Substitutions in a nanobody against a bacterial halide peroxidase

The surface of this bacterial halide peroxidase that the nanobody is modelled to cover is a patchwork of loops and helices, where acidic and polar side chains mix with nonpolar ones. All structures and outcomes here are computed, and none is confirmed by experiment.

Target sequence: MQELFIEVEENVKLYVRDSGGKEDVLVFIPGFTFTSEVFQHQVNYFSSNYRVIIIDPRSHGKSTTTVHGNDYVTHGMDLHMVLQSLGLTNVHLVGWSFGCLTVWEYVKQFGSDHLKSTTFIDMPPKSLSVNENDWVEGNLDDMAHVYHASLRDEKGQKEFIKSYSENVMIQRNLTNSELDWIIGQSLLTPPHVAASLFASGLFSDYRTEAQQLSTEIPTLFIIAKHWSDVAKPYLKQLASKADIEILGGHMMFWEYPERFNALLKEFLA

Starting nanobody sequence: EVQLVESGGGVVQPGGSLRLSCVASRIPVFLTVMAWYRQTPGNQRDWLATIIIGGSTYYADSVKGRFTVSRDNAKNTVYLQMNSLRPEDTALYYCRDDYKDYWGQGTLVTVSS

Structure prediction before any mutation:
Amino acid sequence: MQELFIEVEENVKLYVRDSGGKEDVLVFIPGFTFTSEVFQHQVNYFSSNYRVIIIDPRSHGKSTTTVHGNDYVTHGMDLHMVLQSLGLTNVHLVGWSFGCLTVWEYVKQFGSDHLKSTTFIDMPPKSLSVNENDWVEGNLDDMAHVYHASLRDEKGQKEFIKSYSENVMIQRNLTNSELDWIIGQSLLTPPHVAASLFASGLFSDYRTEAQQLSTEIPTLFIIAKHWSDVAKPYLKQLASKADIEILGGHMMFWEYPERFNALLKEFLA
Amino acid sequence: EVQLVESGGGVVQPGGSLRLSCVASRIPVFLTVMAWYRQTPGNQRDWLATIIIGGSTYYADSVKGRFTVSRDNAKNTVYLQMNSLRPEDTALYYCRDDYKDYWGQGTLVTVSS
């Protein structure tokens, strides 16, 4: 894998891993506070037949940490600048969690003409509702509690990521080494940036883009088991032409890499 | 140490109501899947109700319309409100973190005339 730093704005460079050499391009975008490292199983599996590109988002990992632009409008523009800089016009986009918001925002700003397919790993297109039949992250009171308890300082962020990893992301027990790797990535994003991104994602609504994409190009949702009973009927109504697969927990591409990779390969075929 | 502690069980007349509580330690109830089960002697534990991340709730047909699961995030507590109780609701009631497979010790509910 080649390591690149792509300037998306004056003095703002995104760290990009690029396997190169292939015509079919597969672009992965990590979730809230995570980095390109989370997709190593996908790199290992897909690089033989695809050009695999993985991006550290603005203020994540090895990318420039900024005071401004810590919102998904800017992250969508950043994705566009990366694709333009690499000359890419026919790509498969794969977003995980809040990385899905970047993909939907890209589509909102730039359309789908340069996209061959989209895959959304475990993210509802609108985060808030009081309707029990909606597939959402929760209601405003629940999310205000998360913000107040977790995203005010580094200690709170560490405790949140640990708890979220153990209870939502991974079904099995994590080793101490695995947990340290997860937490270490997350803490590269400062707490005030994490708070800004949390708010930006929480108050977004990409239902129009999700519906539109499902009719324009091949679209796949891979959904964690624990909320699949609400997600599946919701998506059948909102994005009826999208493929839906159910697998594992929130980080199923890492925990069940063989099963995840087989599902994605079949969809891309 | 992860712990789930149920309370609120007791003896109640048919048609009565009880509210069970499950206080969780070291597991945020709003970041996991919490469920209620019950067990009668000589039988397996039966699923009753679930509250998932995001707050959606699901119920077994046997309790739908009579039982309500809810949570209080500030107290890290999950509740089971049981109304219109029947003698067949007599059981040991457990809360569970369905995602990580942690169980409480149970609280006994007896519905007798």
């Amino acid at each position: 894998m080649q390591e690149l730093f792509i300037e998306v704005e004056e003095n703002v460079k995104l760290y990009v891993r690029d396997s190169g050499g292939k015509e079919d391009v597969l672009v992965f975008i990590p979730g809230f506070t995570f980095t390109s490292e989370v997709f190593q199983h996908q790199v290992n599996y897909f690089s033989s037949n695809y050009r695999v590109i993985i991006i550290d988002p603005r203020s994540h990992g090895k990318s420039t940490t900024t005071v401004h632009g810590n919102d998904y409008v800017t992250h969508g523009m950043d994705l566009h600048m990366v694709l333009q800089s690499l000359g890419l016009t026919n790509v498969h986009l794969v977003g995980w969690s809040f990385g899905c918001l970047t993909v939907w925002e890209y589509v909102k700003q730039f359309g789908s003409d340069h996209l061959k397919s989209t895959t959304f790993i475990d993210m509802p297109p609108k985060s808030l509702s009081v309707n029990e039949n909606d597939w959402v992250e929760g209601n405003l009171d629940d999310m205000a509690h998360v913000y107040h308890a977790s995203l005010r300082d580094e200690k709170g962020q560490k405790e949140f990521i640990k708890s979220y990893s153990e209870n939502v992301m991974i079904q099995r027990n994590l080793t101490n080494s695995e947990l340290d790797w997860i937490i270490g990535q997350s803490l590269l994003t400062p707490p005030h940036v994490a708070a800004s991104l949390f708010a930006s994602g929480l108050f977004s609504d990409y239902r129009t883009e999700a519906q539109q994409l499902s009719t324009e190009i091949p679209t796949l949702f891979i959904i964690a088991k624990h909320w699949s009973d609400v997600a599946k009927p919701y998506l059948k109504q909102l994005a009826s032409k999208a493929d839906i697969e159910i697998l594992g927990g929130h980080m199923m591409f890492w925990e069940y890499p063989e099963r995840f990779n087989a599902l994605l390969k079949e969809f891309l075929a | 140490e992860v712990q789930l502690v149920e309370s609120g069980g007791g003896v109640v007349q048919p048609g009565g109501s009880l509210r069970l509580s499950c206080v969780a330690s070291r597991i945020p109830v709003f970041l996991t899947v919490m469920a209620w089960y019950r067990q009668t002697p000589g039988n397996q534990r039966d699923w009753l109700a679930t509250i998932i991340i995001g707050g959606s709730t699901y119920y077994a047909d046997s309790v739908k319309g009579r039982f309500t699961v809810s949570r209080d995030n500030a107290k890290n507590t999950v509740y089971l409100q049981m109304n219109s109780l029947r003698p067949e609701d007599t059981a040991l009631y457990y809360c569970r973190d369905d995602y990580k497979d942690y169980w409480g010790q149970g609280t006994l509910v007896t519905v007798s005339s």

Numbering is sequential along each chain, with no antibody scheme. Each mutant is compared with the template, the best design so far, beginning with the starting nanobody.

1. Q: Would I53K, in the binder's CDR2 loop, disrupt binding to the target? A: Yes, predicted binding weakens. Neither the starting nanobody nor this mutant can be placed reliably on the target, so contacts cannot explain the cost of adding a charge here.

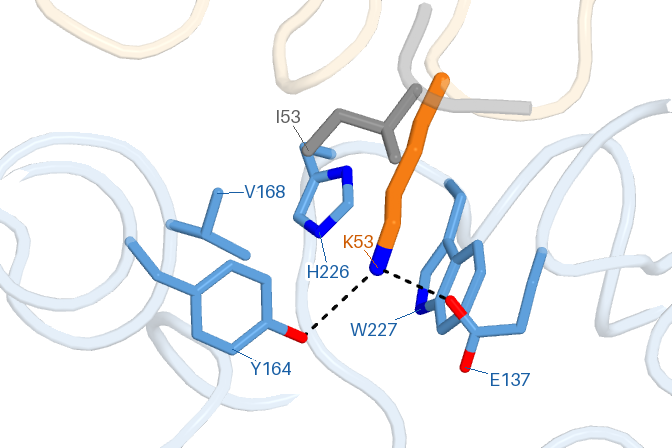
Binder substitution I53K is shown with the old side chain gray, the new one orange, and target residues including Glu137, Val168 and His226 blue. These views use one predicted model apiece and draw its polar contacts as dashes; a bond that most other predictions lack is treated as absent in the text.

2. Q: Where does the CDR3 mutant K100L land relative to the template? A: Below it, by prediction. Leucine removes a positive charge, but the binder's placement stays uncertain and the cause is unclear.

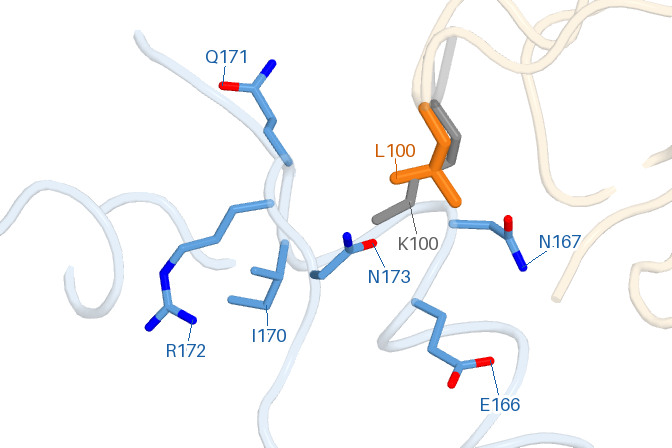
Binder substitution K100L appears with target Glu166, Ile170, Gln171 and Arg172.

3. Q: What's the likely effect of combining L31Y in CDR1, S56V in CDR2 and K100I in CDR3? A: Likely a loss in binding. There are still no dependable contacts to interpret, and no single substitution can be blamed.

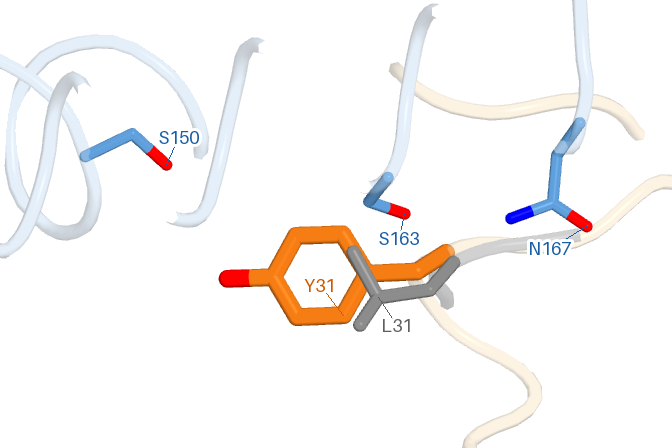
L31Y is shown near target Ser150, Ser163 and Asn167, with the old binder laid onto the new pose.

4. Q: Does L31V, in CDR1, compromise recognition of the target? A: Yes, modelled recognition suffers. Valine is nonpolar like leucine but shorter; without a settled complex, whether that reach matters is unknown.

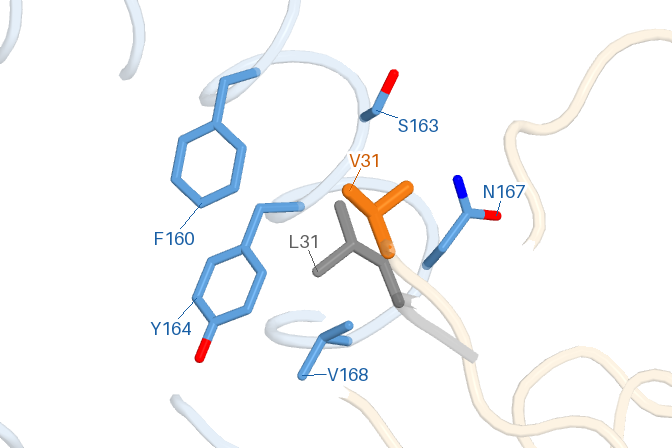
Binder substitution L31V appears with target Ser163, Tyr164 and Val168.

5. Q: True or false: the CDR2 mutant G55L binds the target less tightly than the template does. A: False; it is predicted to bind more tightly. The nanobody now takes up a defined position, its Leu55 resting against target Ser129, Val130, Asn131, Glu132, Val136, Gly138 and Asn139. Glycine has no side chain to offer this loop, whereas leucine plausibly anchors the binder by covering the valines and their neighbours. G55L is carried forward.

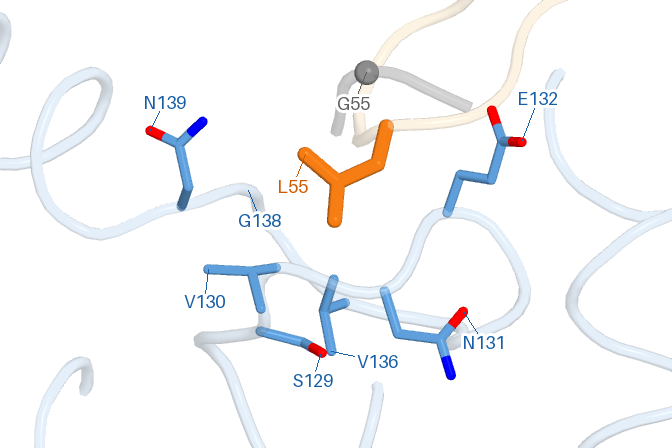
Binder substitution G55L appears with target loop residues including Val130, Glu132, Val136 and Asn139.

6. Q: Would I53W, in CDR2, disrupt binding? A: No, computed binding looks undisturbed. Binder Ile53 lies against target Val168 and His226. Tryptophan instead hydrogen-bonds to target Glu137 and also meets Met143, Tyr164 and Trp227. The site seems to accommodate a large ring, with new contacts roughly offsetting those surrendered. The template keeps isoleucine.

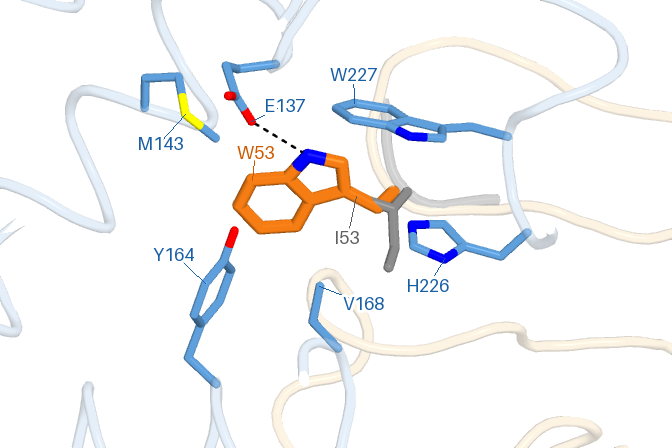
Binder substitution I53W appears with target Glu137, Met143, Tyr164 and Trp227.

7. Q: Where does the CDR2 mutant S56G land relative to the template? A: Far below it in predicted binding. Binder Ser56 hydrogen-bonds to the backbone of target Glu132, and with glycine the nanobody no longer docks convincingly. Losing that bond, loosening CDR2, or both may be responsible.

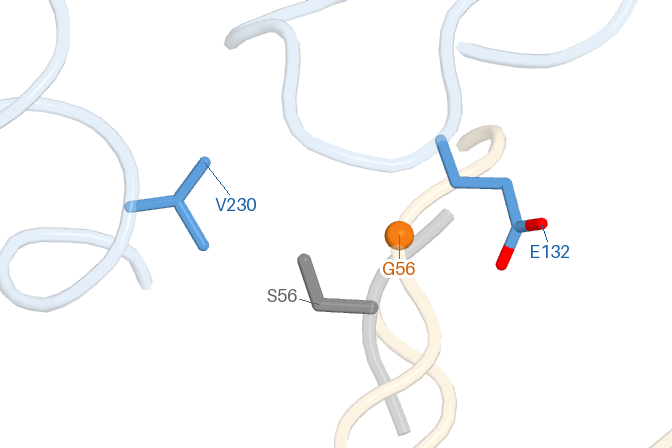
Binder substitution S56G appears with target Glu132 and Val230.

8. Q: What's the likely effect of G54E, in CDR2? A: A large predicted loss in binding. Binder Gly54 only grazes target Val136 and Glu137, and the mutant has no dependable placement. Glutamate probably crowds this loop while bringing a negative charge close to that of target Glu137.

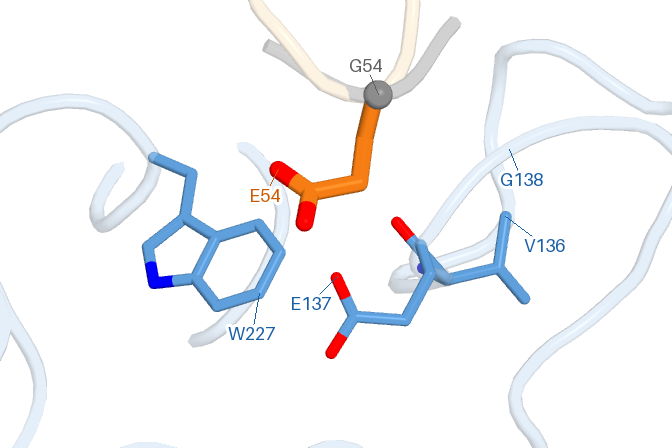
The G54E mutant is laid onto the earlier design's pose, beside target Val136, Glu137, Gly138 and Trp227.

9. Q: Does I27A, in CDR1, compromise recognition of the target? A: No, modelled recognition improves. Binder Ile27 leans on target Asn167, which alanine merely brushes. Reduced contact does not itself explain the gain, though a bulky nonpolar group may suit this polar neighbour poorly. I27A joins G55L in the template.

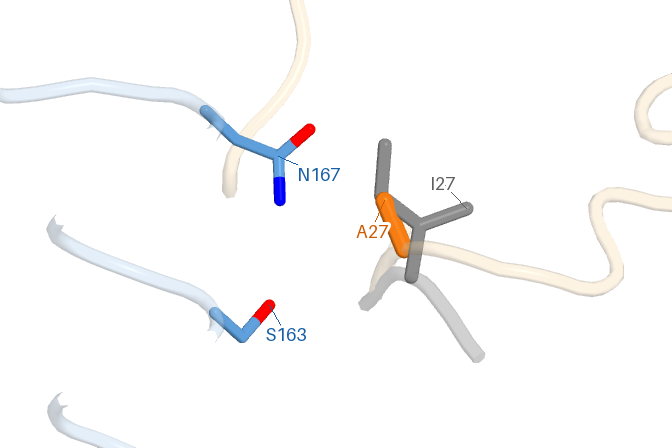
Binder substitution I27A appears with target Ser163 and Asn167.

10. Q: True or false: the mutant combining V33N in CDR1, I53Y in CDR2 and Y99F in CDR3 binds less tightly than the template does. A: False; tighter binding is predicted. Binder Asn33 sits against target His226, as valine does. Binder Tyr53 trades isoleucine's contacts with target Val168 and His226 for Trp227 and Glu137, hydrogen-bonding to the latter. Binder Phe99 gives up tyrosine's hydrogen bond to the target Val168 backbone, but still touches Asn167, Val168, Gln171 and His226 and adds Met169, Ile170 and Gly249, perhaps settling more snugly without the hydroxyl. Elsewhere, binder Lys100 gains a hydrogen bond to the target Arg172 backbone and binder Tyr102 to target Asn173, while binder Phe30 leaves target His145. All three substitutions are carried forward, and none can be credited alone.

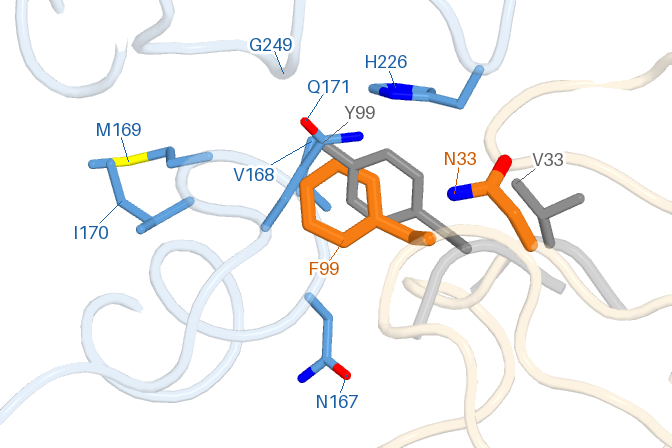
Binder substitutions Y99F and V33N appear with target Val168, Met169, Ile170 and His226.

11. Q: Would L31I, Y53L and F99H together, one in each CDR, disrupt binding? A: Yes, predicted binding is severely disrupted. In the template, binder Leu31 nestles against target Ser163, Tyr164 and Val168, while binder Tyr53 and Phe99 make the contacts just described. The mutant has no reliable orientation. Altered branching at 31, loss of the ring and hydroxyl at 53, and a more polar ring at 99 could each contribute.

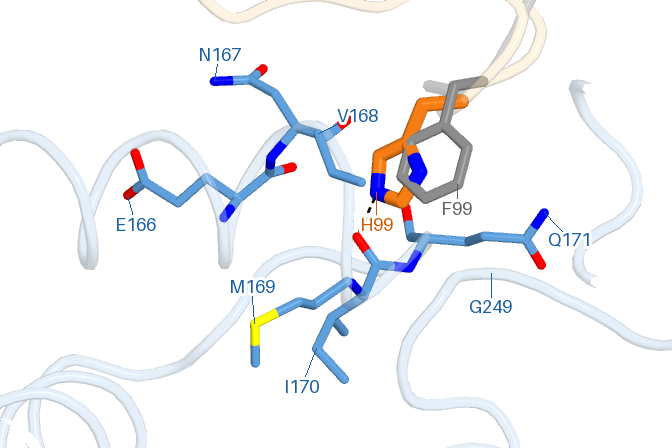
Binder substitution F99H appears with target Asn167, Val168, Met169 and Ile170.

12. Q: Where does the CDR1 mutant N33K land relative to the template? A: Far below it, as computed. Lysine touches target His226 just as asparagine does, and binder framework Arg71 even gains a salt bridge to target Asp142. These contacts do not explain the drop; possibly a long, charged side chain fits badly where compact valine and asparagine are accepted.

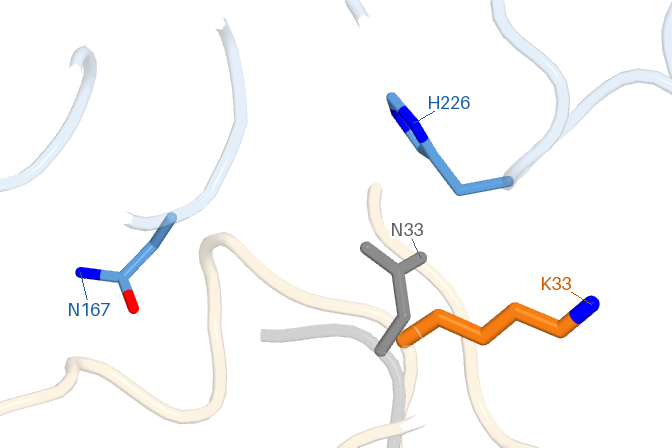
Binder substitution N33K appears with target Asn167 and His226.

13. Q: What's the likely effect of Y53K, in CDR2? A: A loss in binding is expected. Lysine replaces tyrosine's hydrogen bond to target Glu137 with a salt bridge, and lies against target Val168 and His226 instead of Trp227. Binder Asn33 gains a hydrogen bond to the target His226 backbone, and binder Ile52 and Lys100 gain packing with target Val230 and Glu166, respectively, but binder Tyr102 loses its bond to target Asn173. Since lysine also fares worse than isoleucine here, pairing charges may not repay the cost of drawing them out of water.

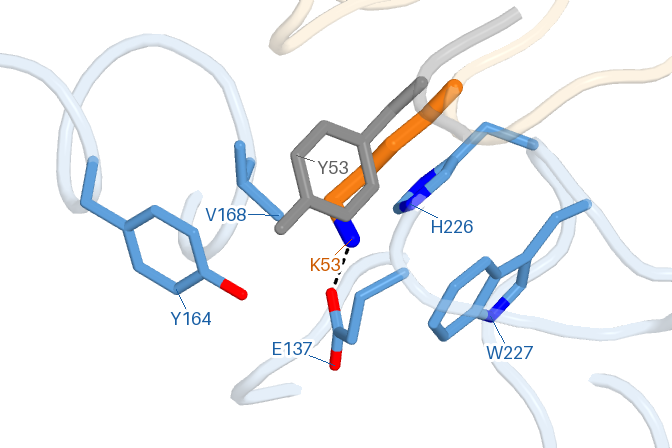
Binder substitution Y53K appears with target Glu137, Val168, His226 and Trp227.

14. Q: Does combining S56G in CDR2 with K100H and Y102S in CDR3 compromise recognition? A: Yes, modelled recognition falls sharply. Binder Lys100 hydrogen-bonds to the target backbone at Glu166, Ile170, Gln171 and Arg172, whereas histidine just rests against Asn167. Binder Ser102 lacks tyrosine's bond to target Asn173, and binder Gly56 only skims target Glu132 where serine bonds to it. Binder Tyr53 and Leu55 also lose packing with target Glu137 and Glu132, respectively. New links from binder Asn33 to target His226 and binder Arg71 to target Asp142 apparently cannot compensate. S56G alone harms an earlier template, so the share owed to CDR3 is uncertain.

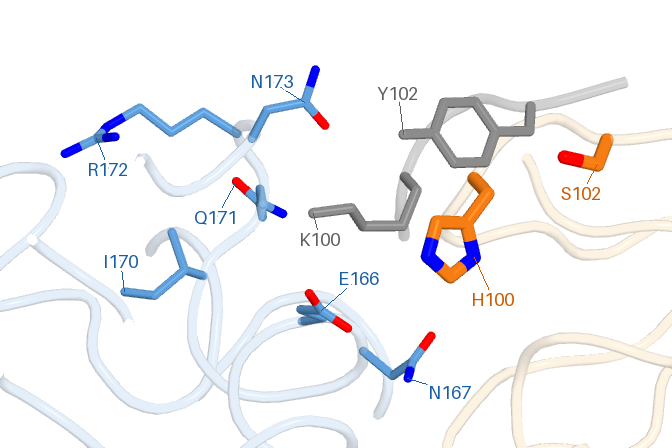
Binder substitutions K100H and Y102S appear with target Glu166, Asn167, Arg172 and Asn173.

The overall best is mutant 10, carrying I27A, V33N, I53Y, G55L and Y99F. It is predicted to bind far better than the starting nanobody, with moderate confidence in its interface.

Final nanobody sequence: EVQLVESGGGVVQPGGSLRLSCVASRAPVFLTNMAWYRQTPGNQRDWLATIIYGLSTYYADSVKGRFTVSRDNAKNTVYLQMNSLRPEDTALYYCRDDFKDYWGQGTLVTVSS

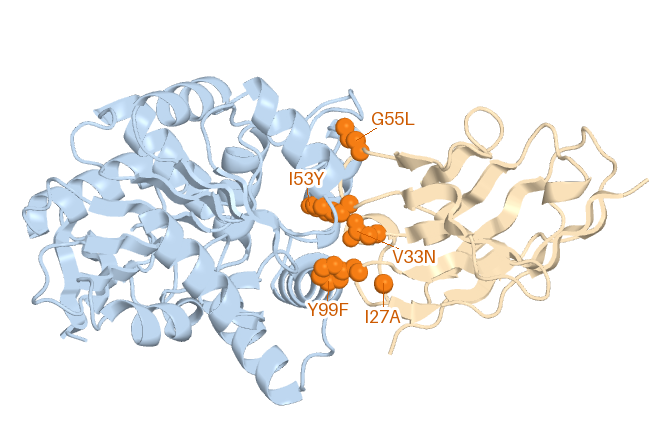
The whole final complex is shown with the target pale blue, the binder pale orange, and side chains that differ from the start as orange spheres.

The predictions favor a binder with nonpolar Leu55 against the target loop around Val130 and Val136, flanked by tiny Gly54 and hydrogen-bonding Ser56, and with small alanine at 27. Single substitutions support each of these choices. With less certainty, they favor compact, neutral Asn33 beside target His226, a hydrogen-bonding aromatic at 53 for target Glu137 and Trp227, and nonpolar Leu31 and Phe99 around target Val168. Binder Lys100 and Tyr102 supply long hydrogen-bonding side chains along target Glu166 to Asn173. The changes to avoid in the binder are lysine at 33 or 53, glutamate at 54, glycine at 56 and, more tentatively, replacement of Leu31 or Lys100.